# Fitting a minibinder to a bacterial MoaD/ThiS family protein

The binder covers a largely hydrophobic surface of a bacterial MoaD/ThiS family protein. Strands contribute isoleucines, a phenylalanine and a proline, while the surrounding loops add more nonpolar side chains, a lysine and an asparagine. The 80-residue minibinder meets this surface with its first two helices. All structures and binding outcomes here are computed, and none has been measured.

Target sequence: MVTIVCKMSALGTVALELKKPEKLSRVQQLLAEKTGEPLGDVIVIRNGNVLGPEELISPADELVFFPAIAGG

Starting binder: SKEEEEELFRELLEVFEELLEILISARERGDKEGVRALMTALSYYLEKMEEEPEPDEEEVFRIYSKKLHEFVREWEREQQ

This is the structural model for those sequences.
Amino acid sequence: MVTIVCKMSALGTVALELKKPEKLSRVQQLLAEKTGEPLGDVIVIRNGNVLGPEELISPADELVFFPAIAGG
Amino acid sequence: SKEEEEELFRELLEVFEELLEILISARERGDKEGVRALMTALSYYLEKMEEEPEPDEEEVFRIYSKKLHEFVREWEREQQ
């Protein structure tokens, strides 16, 4: 289970089941499908490192999402 | 409401502080792409905190604004 902490969001902490490693961009798509909320631009942190969209996410990873989009 | 505005400022400040620590660590590791992304994100959060600060929050905002701007200035100098 990938654990995703969504900062500044009512979603809070979300768990995703991955059968195999997936690109971060795919993980973001799966999160949007599970929550029903499209994600805006975010900074994704794993173990204190900023991840790009091509980074592989393992099934046991813990991620923190920080929204960085300018709101209204 | 004033209560909602104070809550938002505190949440923004907590996120800003967390990202600032990550930024400092990214610079120490030489993660240039991470540094650039984090500087952009921190600027966004600083902008949100500035929108309607209460008087007692203004000093905290100035301290963190100064810290970020000094970081950016030093970083840009090193990239020359």
């Amino acid at each position: 289970m990938v654990t995703i902490v969504c900062k500044m969001s009512a979603l809070g902490t979300v768990a995703l089941e991955l059968k195999k490693p997936e690109k971060l961009s795919r993980v973001q798509q799966l999160l949007a499908e599970k929550t029903g909320e499209p994600l805006g631009d975010v900074i994704v942190i794993r173990n204190g490192n900023v991840l790009g969209p091509e980074e592989l996410i393992s099934p046991a990873d813990e991620l923190v999402f920080f929204p960085a989009i300018a709101g209204g | 409401s004033k209560e909602e505005e104070e809550e938002l400022f505190r949440e923004l400040l907590e996120v800003f502080e967390e990202l600032l620590e990550i930024l400092i660590s990214a610079r120490e590791r030489g993660d240039k792409e991470g540094v650039r992304a984090l500087m952009t994100a921190l600027s966004y959060y600083l902008e949100k905190m500035e929108e309607e600060p209460e008087p007692d929050e203004e000093e905290v905002f100035r301290i963190y604004s100064k810290k970020l701007h000094e970081f950016v200035r030093e970083w840009e100098r090193e990239q020359q």

Each mutant is built on the best design so far and compared with it. Residues belong to the binder unless marked as the target's.

## 1. Positions 11, 34 and 41

Would glutamine in place of Glu11, asparagine in place of Gly34 and isoleucine in place of Ala41 help or hurt binding? Glu11, in helix 1, rests on target Met8. In helix 2, Gly34 grazes target Val50 and Ala41 meets target Ile43.

Prediction: Hurt, badly, so the starting design stays.

Gln11 keeps its contact, Asn34 hydrogen-bonds to target Asn49 and the Val50 backbone, and Ile41 touches target Ile43 and Val50. However, Tyr44 loses its packing on target Ala68, and Tyr45 shifts its packing from target Pro67 to Ile69. The added bulk may unsettle helix 2.

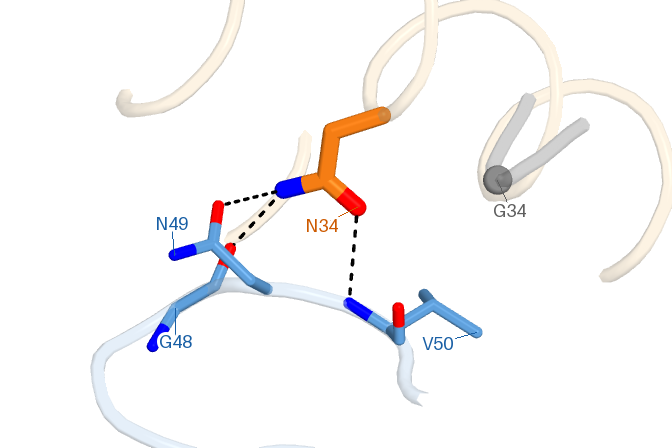
Asparagine in place of Gly34 near target Gly48, Asn49 and Val50, with the old side chain gray, the new one orange and the target blue. These views use one predicted model apiece and draw its polar contacts as dashes; the discussion ignores those that don't recur across predictions.

## 2. Positions 15 and 44

What is the impact of leucine in place of Val15 and serine in place of Tyr44? Val15 sits against target Met8 and Phe66. Tyr44 lies along target Ala68, Ile69 and Ala70, hydrogen-bonding to the Ile69 backbone.

Prediction: Binding strength increases, and this becomes the best design so far.

Leu15 adds target Lys7 and Pro67 to valine's contacts, while Ser44 only brushes the target and Glu11 eases off target Met8. Leucine may fill the hydrophobic patch better, or removing tyrosine may relieve crowding; the paired change cannot separate these.

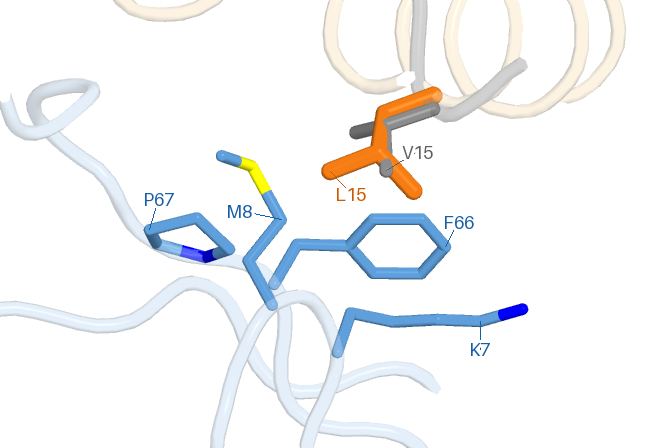
Leucine in place of Val15, with target Lys7, Met8, Phe66 and Pro67.

## 3. Positions 8, 19 and 44

Are arginine in place of Leu8, glutamate in place of Leu19 and valine in place of Ser44 a gain or a loss? Leu8 skims target Met8, Leu19 presses on target Phe66, and Ser44 brushes target Ala68 and Ile69.

Prediction: Seemingly a heavy loss, and the mutant is dropped.

No reliable complex emerges. Burying a charge against the target's phenylalanine is a plausible cause, though any of the three could contribute.

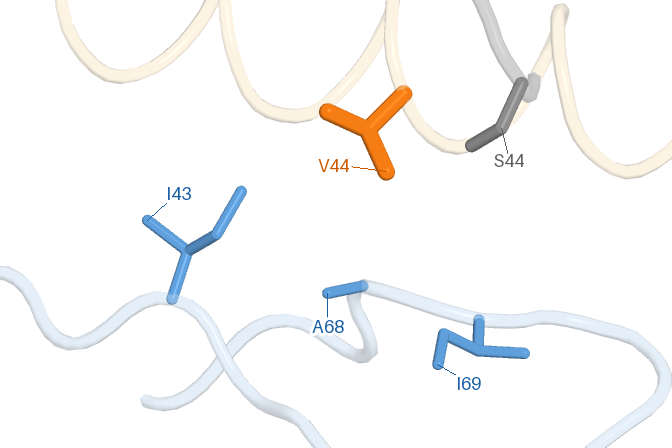
Valine in place of Ser44, with target Ile43, Ala68 and Ile69.

## 4. Positions 11 and 18

Say we put phenylalanine in place of both Glu11 and Glu18: gain, loss or no real change? Glu11 lightly touches target Met8. Glu18 forms a salt bridge with target Lys7 and leans on target Phe66.

Prediction: A large loss, so neither is kept.

The binder's placement becomes uncertain. Phenylalanine cannot pair with lysine's charge, and two rings may crowd this edge.

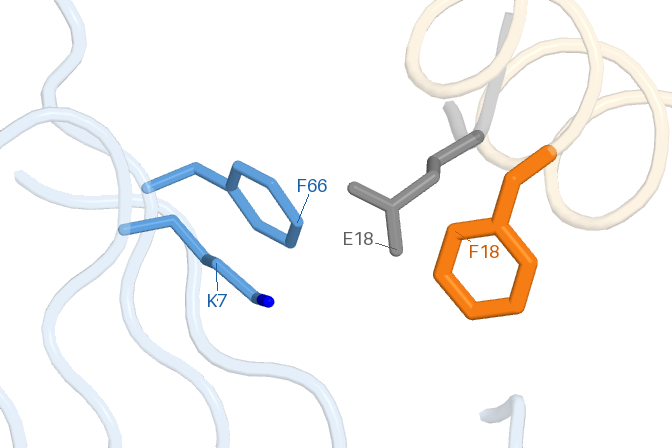
Phenylalanine in place of Glu18, with target Lys7 and Phe66.

## 5. Positions 17 and 54

Do lysine in place of Glu17 and alanine in place of Glu54 reduce affinity? Neither Glu17, in helix 1, nor Glu54, in a loop, has a lasting target contact.

Prediction: No, affinity seems to increase, and both carry forward.

Neither new residue engages the target. Elsewhere, Glu11 returns to target Met8, Lys48 meets target Ile69, and Leu38 leaves target Ile43. The contacts offer no direct explanation, though trimming the binder's negative charge might help.

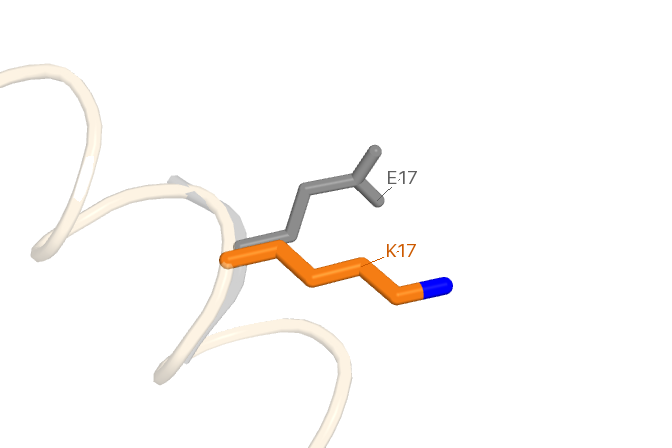
Lysine in place of Glu17, with no target residue near enough to show.

## 6. Positions 11 and 34

Would glutamine in place of Glu11 and asparagine in place of Gly34 help or hurt? The old residues lie against target Met8 and just within reach of target Val50, respectively.

Prediction: Neither, really, so the best design so far stands.

Gln11 stays on target Met8, and Asn34 again bonds to target Asn49 and the Val50 backbone. These bonds may only repay the cost of displacing water. The result casts suspicion on Ile41 in mutant 1, although the background has since changed.

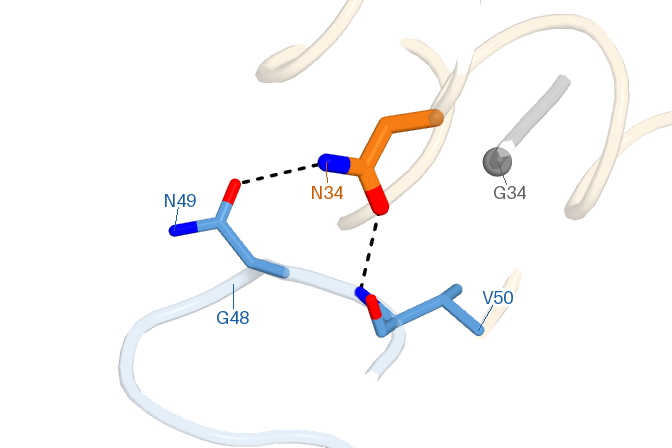
Asparagine in place of Gly34, with target Gly48, Asn49 and Val50.

## 7. Positions 15 and 45

How do methionine in place of Leu15 and phenylalanine in place of Tyr45 affect binding? Leu15 touches target Lys7, Met8, Phe66 and Pro67. Tyr45 contacts target Pro67 and Ile69 and hydrogen-bonds to the Pro67 backbone.

Prediction: Binding strength decreases sharply, and both are discarded.

Met15 misses target Lys7, and Phe45 retains only target Ile69. Without a hydroxyl it cannot make the backbone bond, which probably contributes to the decline.

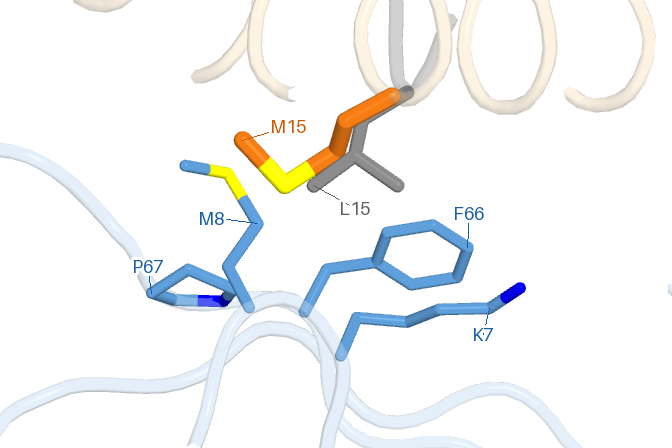
Methionine in place of Leu15, with target Lys7, Met8, Phe66 and Pro67.

## 8. Positions 4 and 15

Do alanine in place of Glu4 and proline in place of Leu15 make a gain or a loss? Glu4 has no persistent target contact, while Leu15 spans the patch around target Met8 and Phe66.

Prediction: Seemingly a loss, so neither is adopted.

Ala4 stays clear of the target. Pro15 loses target Lys7 and Pro67, and Glu11 slips off target Met8. Proline's short reach and tendency to bend helices are the likely reasons.

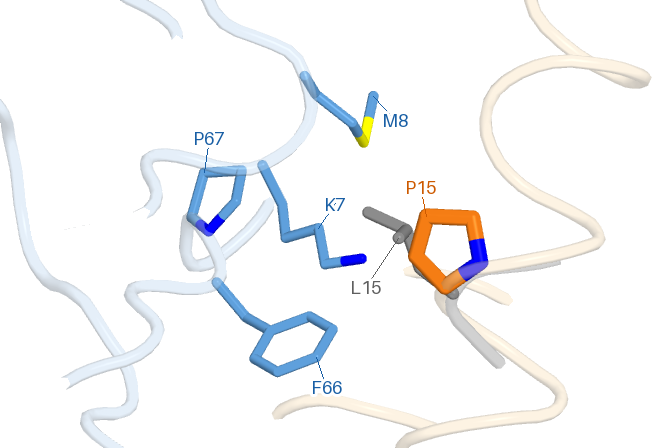
Proline in place of Leu15, with target Lys7, Met8, Phe66 and Pro67.

## 9. Positions 45 and 47

Suppose we put arginine in place of Tyr45 and glutamine in place of Glu47: does binding change? Tyr45 bonds to the target's Pro67 backbone and touches Pro67 and Ile69. Glu47 grazes the target's terminal Gly71 and Gly72.

Prediction: A large loss, and the mutant is set aside.

Arg45 keeps only target Ile69, and Gln47 disengages. Leu8 gains target Met8, but Leu15 loses target Pro67 and Lys48 loses target Ile69. As in mutant 7, the backbone bond disappears, suggesting that tyrosine's ring and hydroxyl suit this spot.

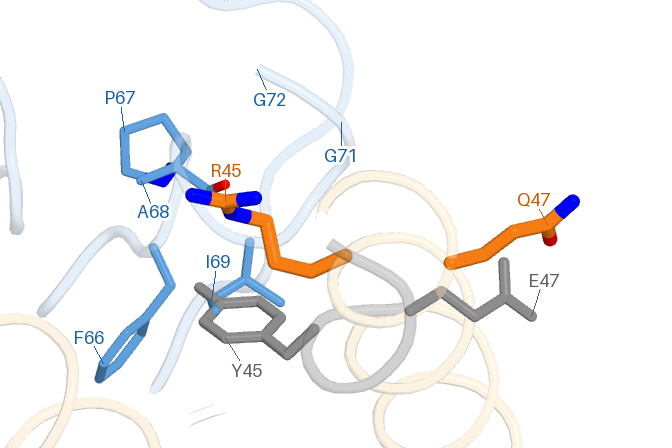
Arginine in place of Tyr45 and glutamine in place of Glu47, with target residues including Pro67, Ile69, Gly71 and Gly72.

## 10. Positions 15, 22 and 38

Do phenylalanine in place of Leu15, lysine in place of Ile22 and isoleucine in place of Leu38 reduce affinity? Leu15 covers the patch around target Phe66, Ile22 meets target Ile45, and Leu38 meets target Val50.

Prediction: Yes, affinity seems to fall steeply, so none is kept.

The model finds no dependable binding arrangement. An oversized ring, a charge against a nonpolar strand or altered branching could each disrupt the fit.

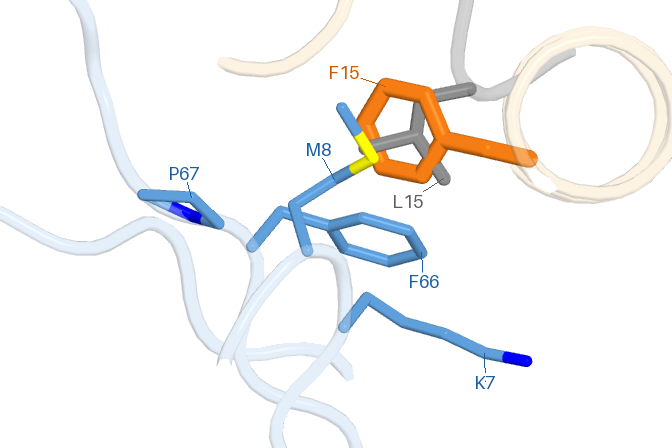
Phenylalanine in place of Leu15, with target Lys7, Met8, Phe66 and Pro67.

## 11. Positions 2, 43 and 64

Would glutamate in place of Lys2, asparagine in place of Ser43 and glutamate in place of Tyr64 help or hurt? These sit in helices 1, 2 and 3, without stable target contacts.

Prediction: Neither, really, and nothing carries forward.

The new residues also stay off the target. Added negative charge is tolerated here, so net charge alone seems a poor explanation for mutant 5.

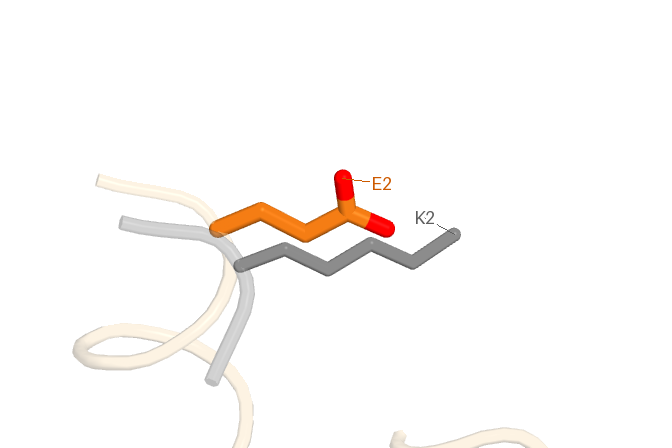
Glutamate in place of Lys2, with no target residue close enough to draw.

## 12. Positions 34, 37 and 41

What is the impact of asparagine in place of Gly34, lysine in place of Ala37 and isoleucine in place of Ala41? Along helix 2, Gly34 skims target Val50, Ala37 has no regular contact, and Ala41 meets target Ile43.

Prediction: Binding strength increases, and all three enter the best design so far.

Asn34 hydrogen-bonds to target Asn49 and the Gly48 and Val50 backbones. Lys37 lies on target Val50, and Ile41 bridges target Ile43 and Val50, while Ser44 gives up a bond to the target's Ile69 backbone.

Together they probably enclose the target's valine better. Asn34 and Ile41 also appear in mutant 1, so context seems to matter: Lys37 may complete the fit, or the smaller Ser44 may leave room for isoleucine.

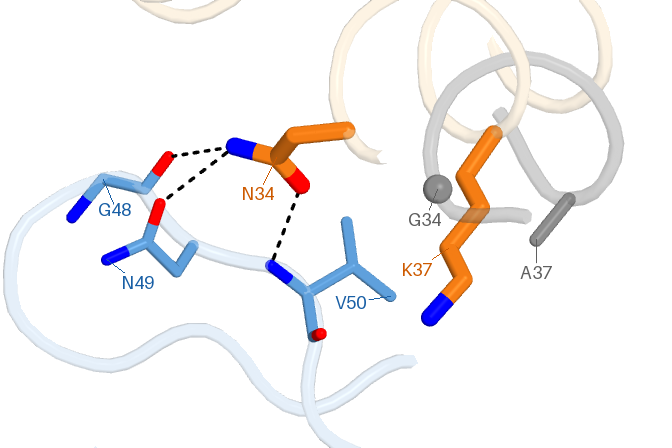
Asparagine in place of Gly34 and lysine in place of Ala37, with target Gly48, Asn49 and Val50.

## 13. Positions 6 and 65

Are arginine in place of Glu6 and lysine in place of Ser65 a gain or a loss? Both positions, in helices 1 and 3, lie outside the interface.

Prediction: Seemingly a wash, so neither is retained.

The new side chains find no target partner, which probably explains why their charge matters little.

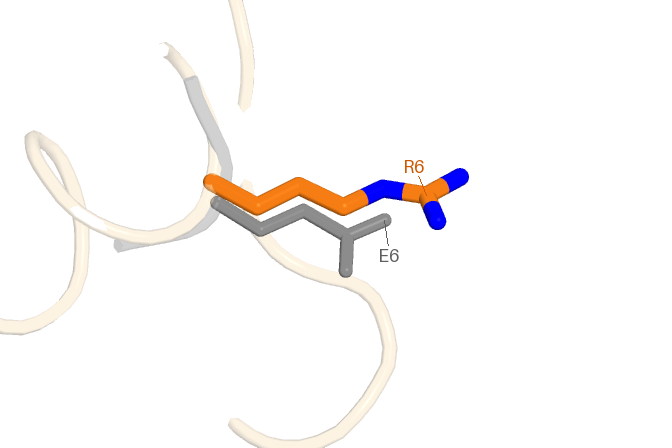
Arginine in place of Glu6, with no target residue in range.

## 14. Positions 11 and 28

Say we put glutamine in place of Glu11 and lysine in place of Glu28: gain, loss or neither? Glu11 rests on target Met8, while Glu28 has no consistent contact.

Prediction: No real change, and the best design so far remains.

Gln11 preserves the contact and Lys28 makes none. As in mutant 6, position 11 appears not to need its charge.

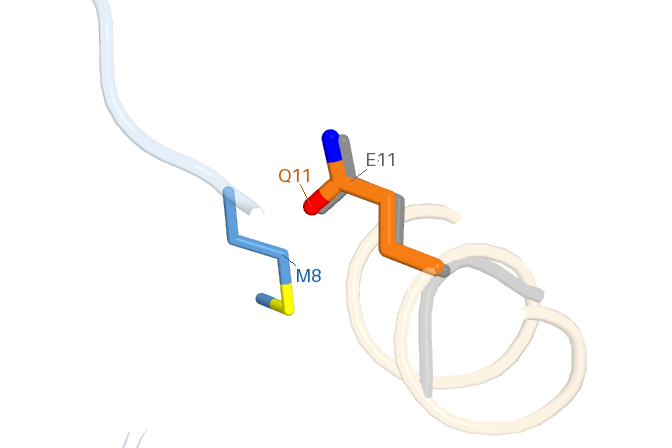
Glutamine in place of Glu11, beside target Met8.

## 15. Positions 12 and 22

Does asparagine in place of both Leu12 and Ile22 reduce affinity? Leu12 contacts target Met8, and Ile22 sits against target Ile45 and Gly48.

Prediction: Yes, affinity seems to drop greatly, and the mutant is discarded.

Asn12 still reaches target Met8, but Asn22 scarcely meets its neighbors, and Arg29 loses a bond to the target's Gly48 backbone. Short polar side chains probably cover these nonpolar surfaces poorly.

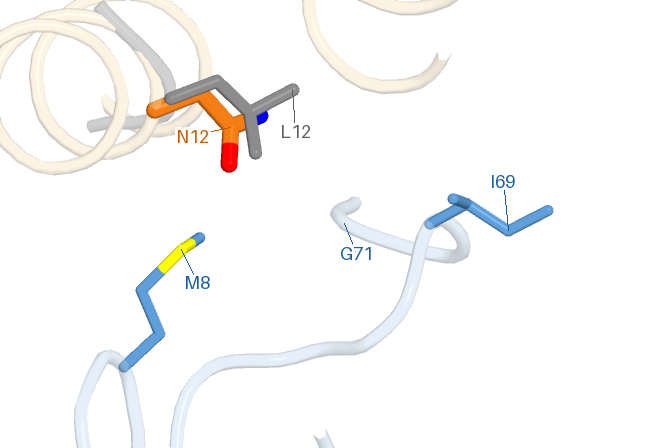
Asparagine in place of Leu12, with target Met8, Ile69 and Gly71.

## 16. Positions 15 and 37

Would phenylalanine in place of Leu15 and aspartate in place of Lys37 help or hurt? Leu15 nestles among target Lys7, Met8, Phe66 and Pro67, and Lys37 covers target Val50.

Prediction: Hurt, severely, so both are left behind.

As in mutant 10, no trustworthy complex forms with Phe15, hinting that the ring is too large. Aspartate also lacks lysine's long hydrocarbon stretch and may share the blame.

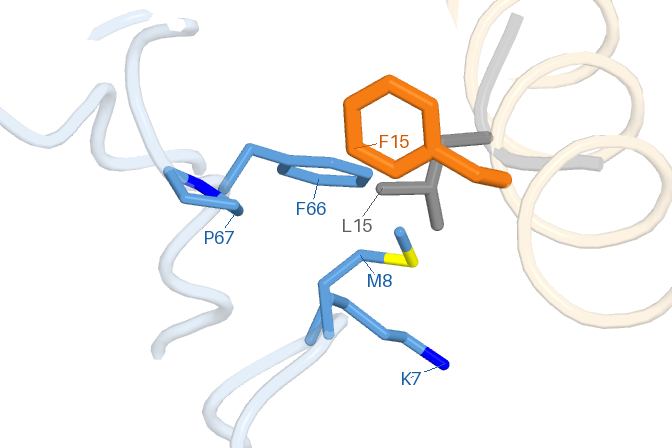
Phenylalanine in place of Leu15, with target Lys7, Met8, Phe66 and Pro67.

## 17. Positions 18 and 38

How do isoleucine in place of Glu18 and aspartate in place of Leu38 affect binding? Glu18 pairs with target Lys7 and touches target Phe66, while Leu38 rests on target Val50.

Prediction: Binding strength decreases greatly, and neither is kept.

The binder has no well-defined position on the target. Removing a salt bridge and setting a charge beside valine are both plausible causes.

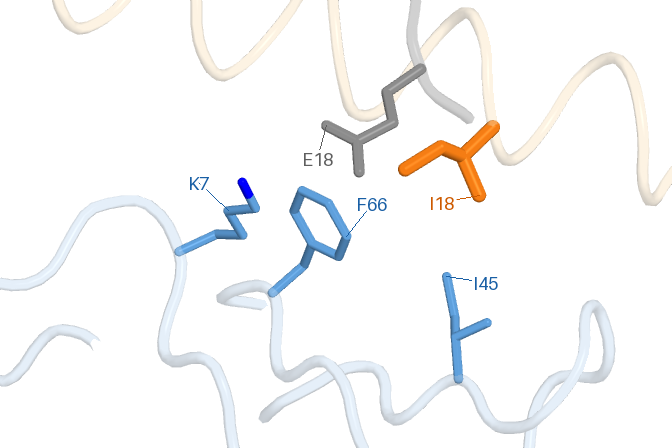
Isoleucine in place of Glu18, with target Lys7, Ile45 and Phe66.

## The final design

Mutant 12 is the overall best, with a confidently modelled interface and far better predicted binding than the start. It carries Leu15, Lys17, Asn34, Lys37, Ile41, Ser44 and Ala54.

Final binder: SKEEEEELFRELLELFKELLEILISARERGDKENVRKLMTILSSYLEKMEEEPAPDEEEVFRIYSKKLHEFVREWEREQQ

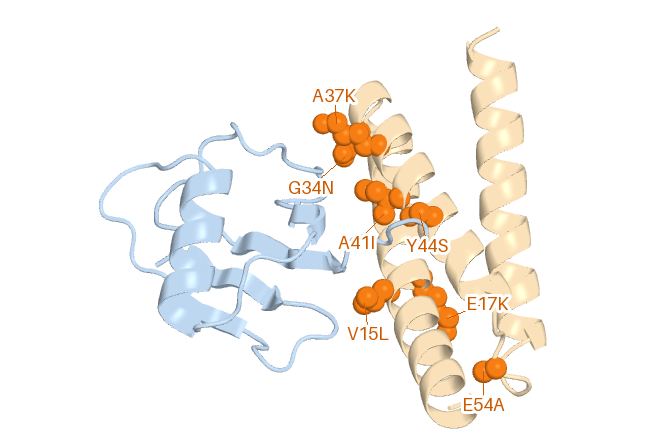
The final complex, with the target pale blue, the binder pale orange and side chains that differ from the start as orange spheres.

## What this target wants

On helix 1, the predictions favor medium-sized aliphatic side chains: Leu12 on target Met8, Leu15 across target Lys7, Met8, Phe66 and Pro67, Leu19 on target Phe66, and Ile22 on target Ile45. At the edge, they favor Glu18 opposite target Lys7, while position 11 accepts glutamate or glutamine.

On helix 2, they favor Lys37, Leu38 and Ile41 around target Val50, with Ile41 also reaching target Ile43. Asn34 joins Arg29 of helix 1 in hydrogen-bonding to the target's Gly48–Val50 loop. Near target Ile69, the preferred arrangement is a small Ser44, Lys48, and Tyr45 bonding to the target's Pro67 backbone.

The predictions argue against polar or charged residues at 12, 19, 22 and 38, against phenylalanine, methionine or proline at 15, against aspartate at 37, and against losing Glu18 or Tyr45. Because every mutant combines replacements, these preferences are best supported as combinations.